# A minibinder for the helical face of TacpC

The binder covers a mostly helical surface of TacpC, a protein from Gammaproteobacteria. One target helix presents a strip of nonpolar side chains, with polar residues at its start and acidic ones along one edge, and a neighboring methionine-rich stretch widens the patch. All structures and binding effects described here come from computation, with no experimental measurement behind them.

Target sequence: MNTVANIERSQVQRVVFDCIRQVIPTLQDHTFKQGESLAALGVNSMERVEVIVDILAALSLRMPMTETMPATNIDELIGLLHDRLNCS

Starting binder, 68 residues: SDYGLEELIRELERRFGPIDPATIRQFVELFKRLAGASPDEARRVEAEIDQLMFDVILRAKARRAANQ

This is the structural model for those sequences.
Amino acid sequence: MNTVANIERSQVQRVVFDCIRQVIPTLQDHTFKQGESLAALGVNSMERVEVIVDILAALSLRMPMTETMPATNIDELIGLLHDRLNCS
Amino acid sequence: SDYGLEELIRELERRFGPIDPATIRQFVELFKRLAGASPDEARRVEAEIDQLMFDVILRAKARRAANQ
Repeated sequence: MNTVANIERSQVQRVVFDCIRQVIPTLQDHTFKQGESLAALGVNSMERVEVIVDILAALSLRMPMTETMPATNIDELIGLLHDRLNCS
Repeated sequence: SDYGLEELIRELERRFGPIDPATIRQFVELFKRLAGASPDEARRVEAEIDQLMFDVILRAKARRAANQ
């Protein structure tokens, strides 16, 4: 069990959405729906990588960014990050 | 990837500042490997390109923070 602090899934979600909005301002007012992917929202690969840089920094999570690549949509990314924060 | 080599380098430098020559050589080598790759090799090479972009962006943001 992580003794520092367990992070709630809703907190991870807030961080992820905030980082996306910060990097892609045209999504500032977008309501994210389950199953949406960054690619389907028009986010290019450079922007996606910047989003991941910012998310990992905001969560203080030390992992290779390539380990986020199995997530096929934003909700899966949130779950993957949440698991890493609470299961290691 | 949705970028060719020249476009990727241009966009990274526009947004994050100059990239050192050694890193540019790494991008060149990865794009050369991509051109001849099978589907499985292409996925691996594209992951390496994404990791290199991550390192460039991370270093640039760290430089910016240190200069403020």

The binder meets this surface with its N-terminal loop, helix 1 and helix 3. Each step mutates the running best, initially the starting binder, and is compared with it. Mutations are always in the binder.

## The flanks of the site and the N-terminal loop

Step 1 pairs F16L with L58F. F16, in helix 1, rests against target E50, while L58, in helix 3, only grazes target V53. The pair is predicted to weaken binding sharply, and the variant has no reliable placement on the target. Losing the ring at 16 or adding one at 58 could each disturb the fit.

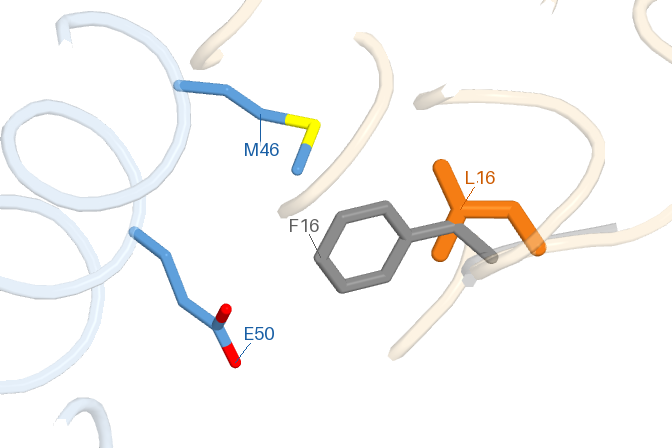
F16L near target M46 and E50, overlaid on the earlier pose, with the old side chain gray, the new one orange and target residues blue. These views use one predicted model apiece and draw its polar contacts as dashes; the text follows the consensus of the predictions, so the two can differ.

Step 2 makes D2T and Q51Y. D2, in the loop, touches target N44 and hydrogen-bonds to target S45, including its backbone; Q51, in helix 3, lies against target T66. Binding is predicted to weaken, and the docking becomes uncertain. Threonine may replace the carboxylate poorly as a hydrogen-bond acceptor, or tyrosine may be too bulky at 51.

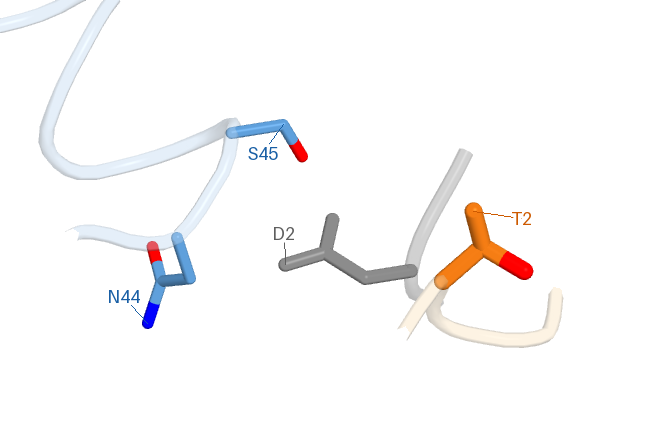
D2T beside target N44 and S45, overlaid on the earlier pose.

Step 3 tries D2E at the same contact with target N44 and S45, along with S38G in a loop that has no steady hold on the target. Predicted binding is essentially unchanged. Neither E2 nor G38 keeps a consistent target contact, so the contacts do not explain why losing the hydrogen bonds costs so little. The starting binder remains the running best.

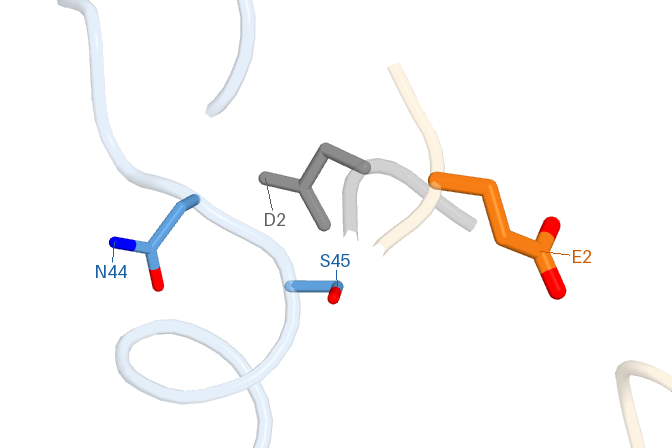
D2E with target N44 and S45.

## Helix 3 and the nonpolar strip

Step 4 combines D50E and F54I in helix 3. D50 lies against target V49, M65 and M69, and F54 sits among target V49, I52, V53, L56 and M65. Together they are predicted to weaken binding, and no dependable pose emerges. Isoleucine probably cannot fill the space of the phenyl ring, though the longer acid at 50 may also contribute.

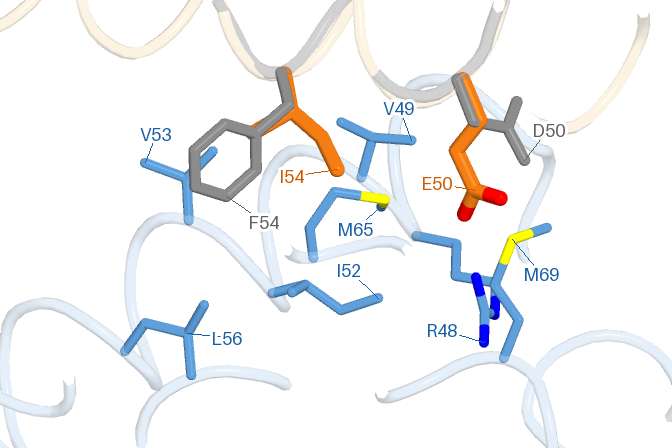
F54I and D50E overlaid on the earlier pose, with target R48, V49, I52, V53, L56, M65 and M69.

In step 5, D2F replaces the hydrogen-bond partner of target S45, and M53F replaces a helix 3 methionine resting on target M46 and V49. The prediction is much weaker binding, with the complex poorly defined. A phenyl side chain cannot make the hydrogen bonds of D2, and a rigid ring may fit badly where methionine can bend.

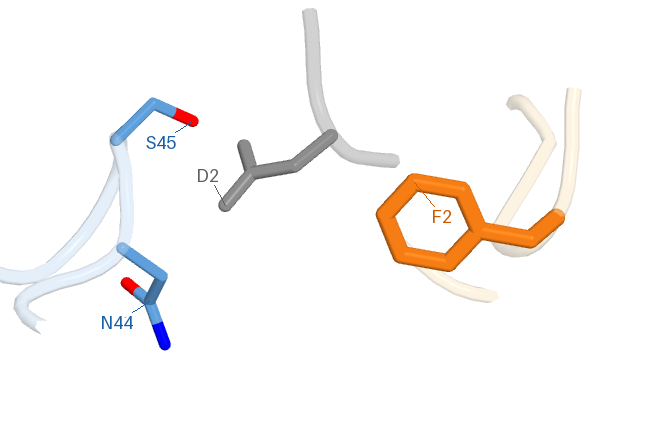
D2F near target N44 and S45, overlaid on the earlier pose.

Step 6 tests M53W alone, at that same contact with target M46 and V49. It is predicted to weaken binding and leaves the pose unresolved. Here the loss belongs to one mutation. With step 5, it suggests that this space suits a slender, flexible side chain better than an aromatic one.

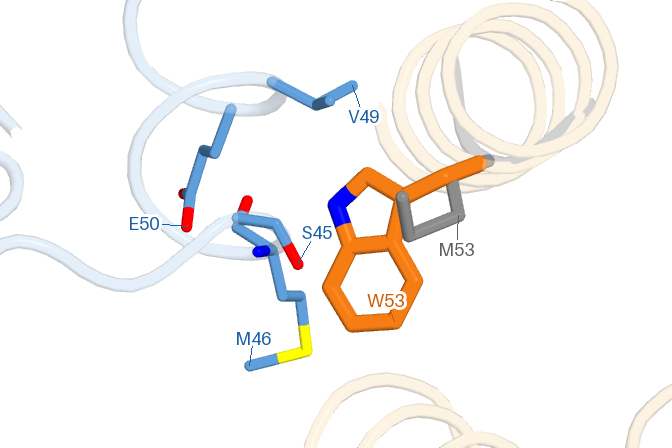
M53W overlaid on the earlier pose, with target S45, M46, V49 and E50.

## The start of the target helix and its acidic edge

Step 7 joins S1M to D2E. S1 has no steady target contact, while D2 engages target N44 and S45. The pair is predicted to strengthen binding, and both mutations enter the running best. M1 makes no lasting contact, but E2 lies against target N44 and S45 and keeps the hydrogen bonds to S45 and its backbone. A carboxylate suits the start of a helix, where backbone NH groups are exposed. Still, D2E brings no predicted gain alongside S38G in step 3, so it cannot take the credit alone.

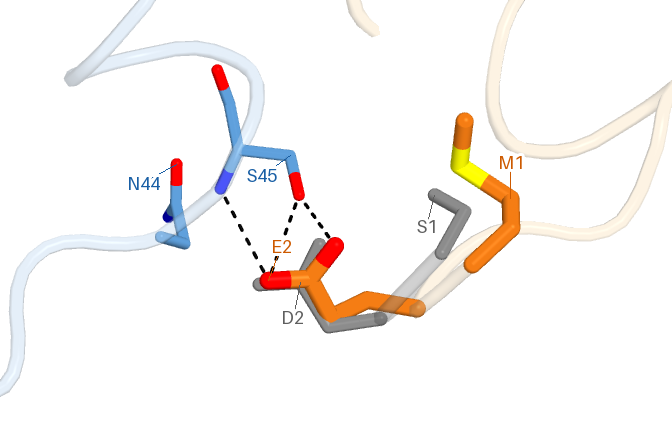
D2E and S1M with target N44 and S45.

Step 8 introduces F16Y and I57W. F16 touches target E50, and I57, in helix 3, fits against target V49, E50 and V53. A large loss of binding is predicted, without a trustworthy pose. Both mutations add bulk near target E50, so crowding is a plausible cause.

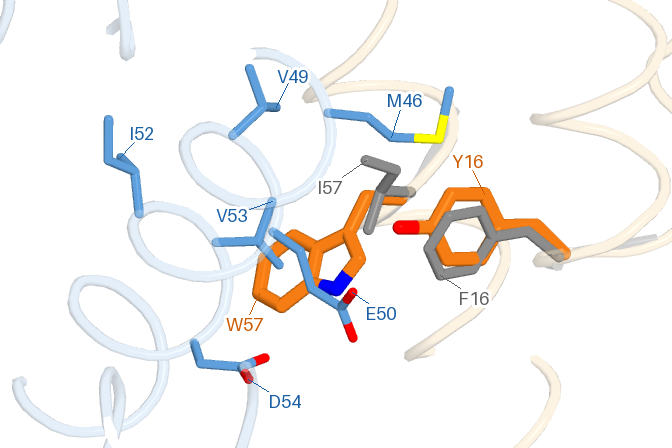
I57W and F16Y overlaid on the earlier pose, with target M46, V49, E50, I52, V53 and D54.

Step 9 is Y3F alone. In the running best, this loop tyrosine rests on target M46, without the hydrogen bond to target N44 that it makes in the starting binder. The mutation is predicted to strengthen binding and is carried forward. F3 contacts both target N44 and M46. Removing the hydroxyl may let the ring settle closer while avoiding the cost of shielding an unpaired polar group from water.

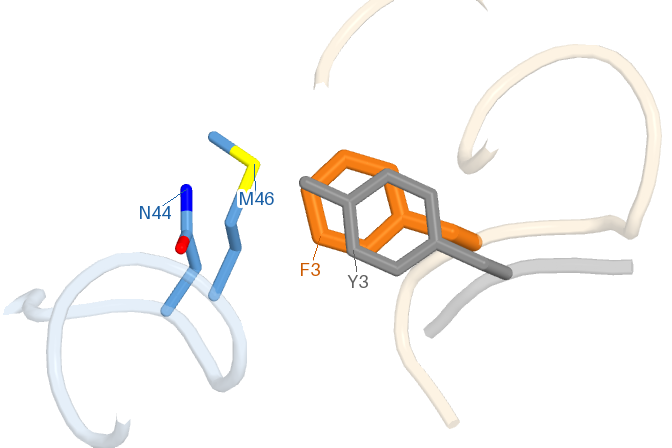
Y3F with target N44 and M46.

Step 10 couples F16L, at the contact with target E50, to A47T, where a helix 3 alanine touches target M69. These are predicted to weaken binding greatly, and the binder finds no settled position. The shared F16L makes the lost ring a suspect, as in step 1, but threonine is also less favorable in a helix than alanine.

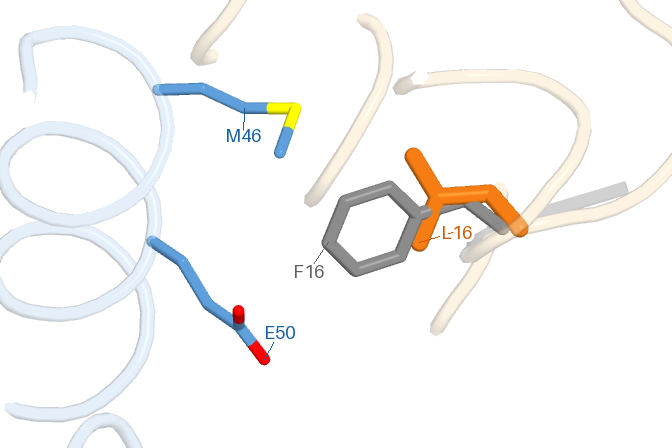
F16L near target M46 and E50, overlaid on the earlier pose.

## The two sides of helix 3

Step 11 makes Q51W and K61R. Q51 now only brushes target M65 and T66. K61 lies along target E50 and V53 and forms salt bridges with target E50 and D54. Predicted binding falls steeply, and the pose is uncertain. Arginine keeps the positive charge, so its different shape or the bulk of tryptophan is the likelier problem.

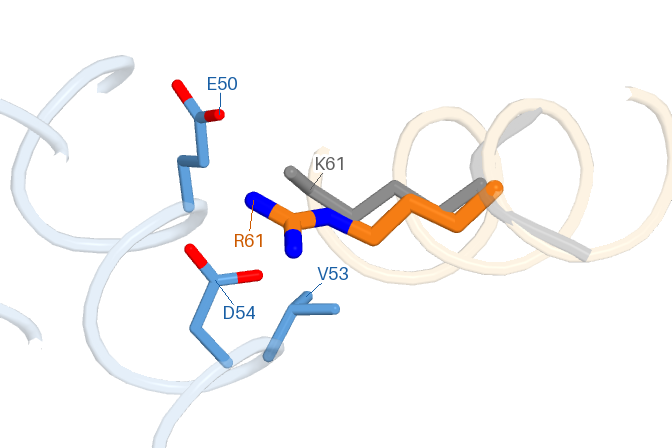
K61R overlaid on the earlier pose, with target E50, V53 and D54.

Step 12 changes neighbors, with D50T and Q51H. In the running best, D50 forms a salt bridge with target R48 and touches target V49, while Q51 skims target M65 and T66. The pair is predicted to weaken binding substantially, leaving no reliable arrangement of the complex. Threonine may give up the charge pair while offering little nonpolar surface in return. Histidine also puts a ring at 51, as in the variants from steps 2 and 11.

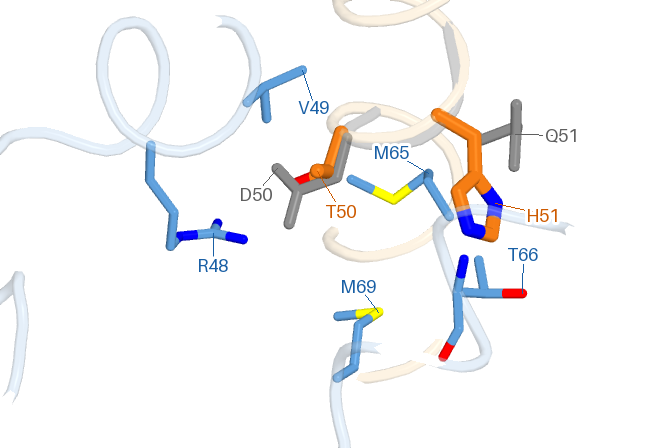
D50T and Q51H overlaid on the earlier pose, with target R48, V49, M65, T66 and M69.

## Helix 1 against target M46 and E50

Step 13 shortens helix 1 side chains with L12V and F16L. L12 contacts target M46, and F16 contacts target E50. Much weaker binding is predicted, with no well-defined docking. The smaller residues may leave gaps against the target or within the binder itself.

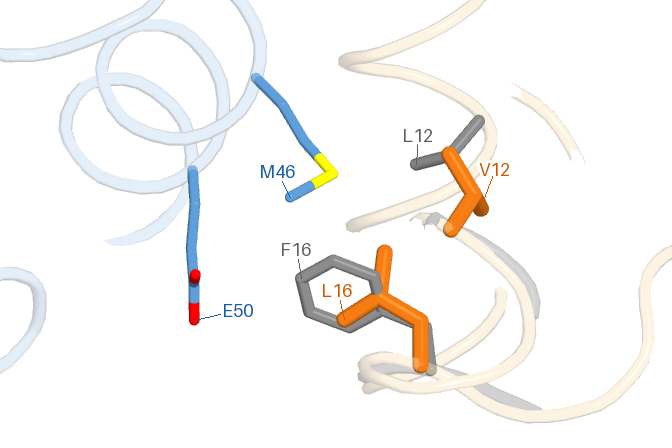
F16L and L12V overlaid on the earlier pose, with target M46 and E50.

Step 14 pairs F16Y with L58E. F16 lies against target E50, and L58 now rests on target V53. This combination is predicted to weaken binding severely, and its placement is unresolved. Glutamate would put a charge against a nonpolar residue, near the target's acidic edge. Every variant at 16 so far fares poorly, hinting that both the ring and its lack of a hydroxyl matter, although each carries another mutation.

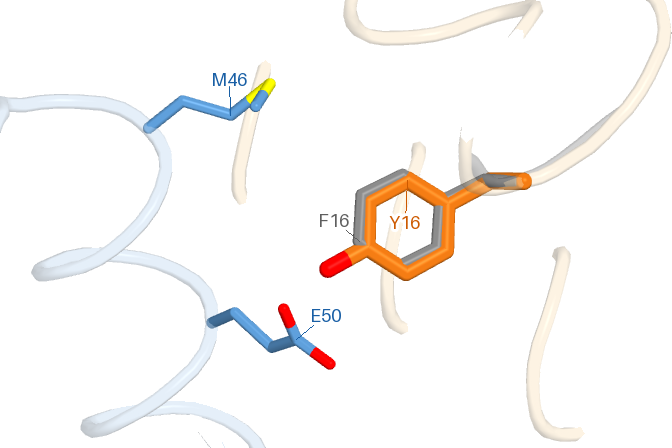
F16Y near target M46 and E50, overlaid on the earlier pose.

Step 15 brings together R15H and F54Y. R15, in helix 1, forms a salt bridge with target E50, and F54 nestles among target V49, I52, V53, L56 and M65. The result is a large predicted loss of binding and no credible pose. Histidine is shorter than arginine and mostly neutral, while tyrosine would push a hydroxyl into nonpolar surroundings; either could be responsible.

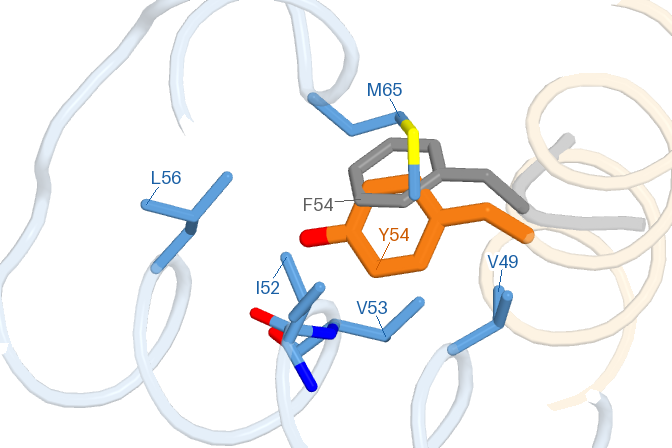
F54Y overlaid on the earlier pose, with target V49, I52, V53, L56 and M65.

Step 16 makes E11N and R15V in helix 1. E11 leans on target M46, and R15 pairs with target E50. Binding is predicted to weaken markedly, with the pose again in doubt. Valine cannot form the salt bridge, and both replacements favor a helix less than the originals, so the loss may involve shape as well as charge.

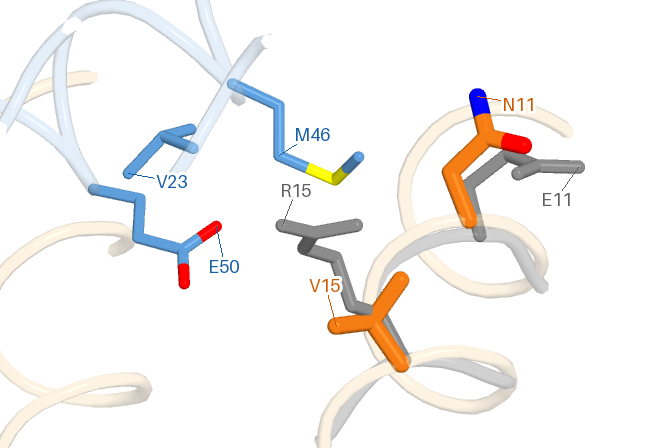
R15V and E11N overlaid on the earlier pose, with target V23, M46 and E50.

## The patch around target M65 and M69

Step 17 combines A22E and D50L. A22, in helix 2, has no steady target contact; D50 pairs with target R48 and touches target V49. The mutations are predicted to strengthen binding greatly, and both join the running best. E22 makes no lasting target contact, whereas L50 sits against target V49 and M65. Binder Q51 gains a hydrogen bond to the backbone of target M65, and binder M53 loses a contact with target S45.

Leucine probably suits this nonpolar patch well enough to outweigh the lost salt bridge, which the charged glutamate and short threonine of steps 4 and 12 would not be expected to do. A contribution from A22E cannot be excluded.

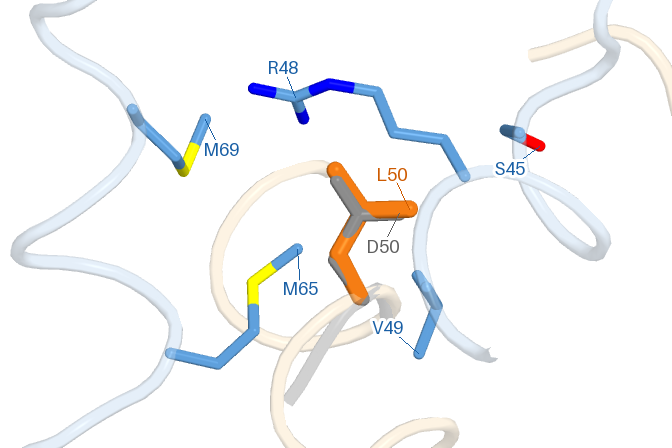
D50L with target S45, R48, V49, M65 and M69.

Step 18 tests A47L alone, enlarging the alanine that touches target M69. Predicted binding stays about level. L47 still contacts target M69, but the hydrogen bond from binder Q51 to the backbone of target M65 disappears, perhaps offsetting any added packing. The mutation is not carried forward.

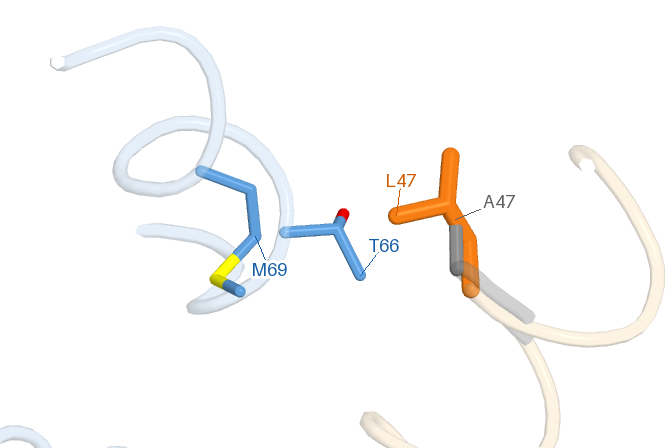
A47L with target T66 and M69.

## The interface as a whole

The best design overall comes from step 17 and carries S1M, D2E, Y3F, A22E and D50L. It is predicted to bind much more strongly than the starting binder, and its interface is modelled with confidence.

Final binder: MEFGLEELIRELERRFGPIDPETIRQFVELFKRLAGASPDEARRVEAEILQLMFDVILRAKARRAANQ

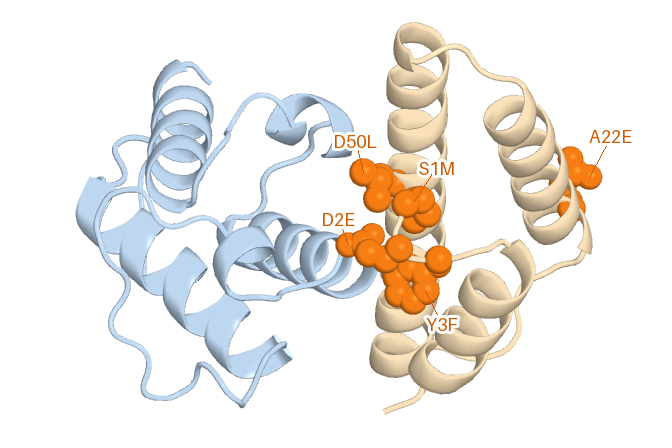
The final complex, with the target pale blue, the binder pale orange and side chains that differ from the start shown as orange spheres.

The predictions favor a nonpolar center on binder helix 3: leucine at 50 against target V49 and M65, flexible methionine at 53 against target M46 and V49, phenylalanine at 54 among target V49, I52, V53, L56 and M65, and aliphatic I57 and L58 against target V53. Binder position 47 accepts alanine or leucine about equally, and glutamine at 51 can hydrogen-bond to the backbone of target M65.

Around that center, they favor an acid at binder position 2 for target S45 and phenylalanine at 3 for target N44 and M46. The best design also keeps E11 and L12 against target M46, F16 against target E50, and positive R15 and K61 facing the acidic edge of target E50 and D54.

The predictions argue against rings at binder positions 51, 53 and 57, replacing the phenylalanines at 16 and 54, removing the charge at 15, and placing polar groups against the nonpolar strip. Most of these warnings rest on paired mutations; only Y3F, M53W and A47L are tested singly.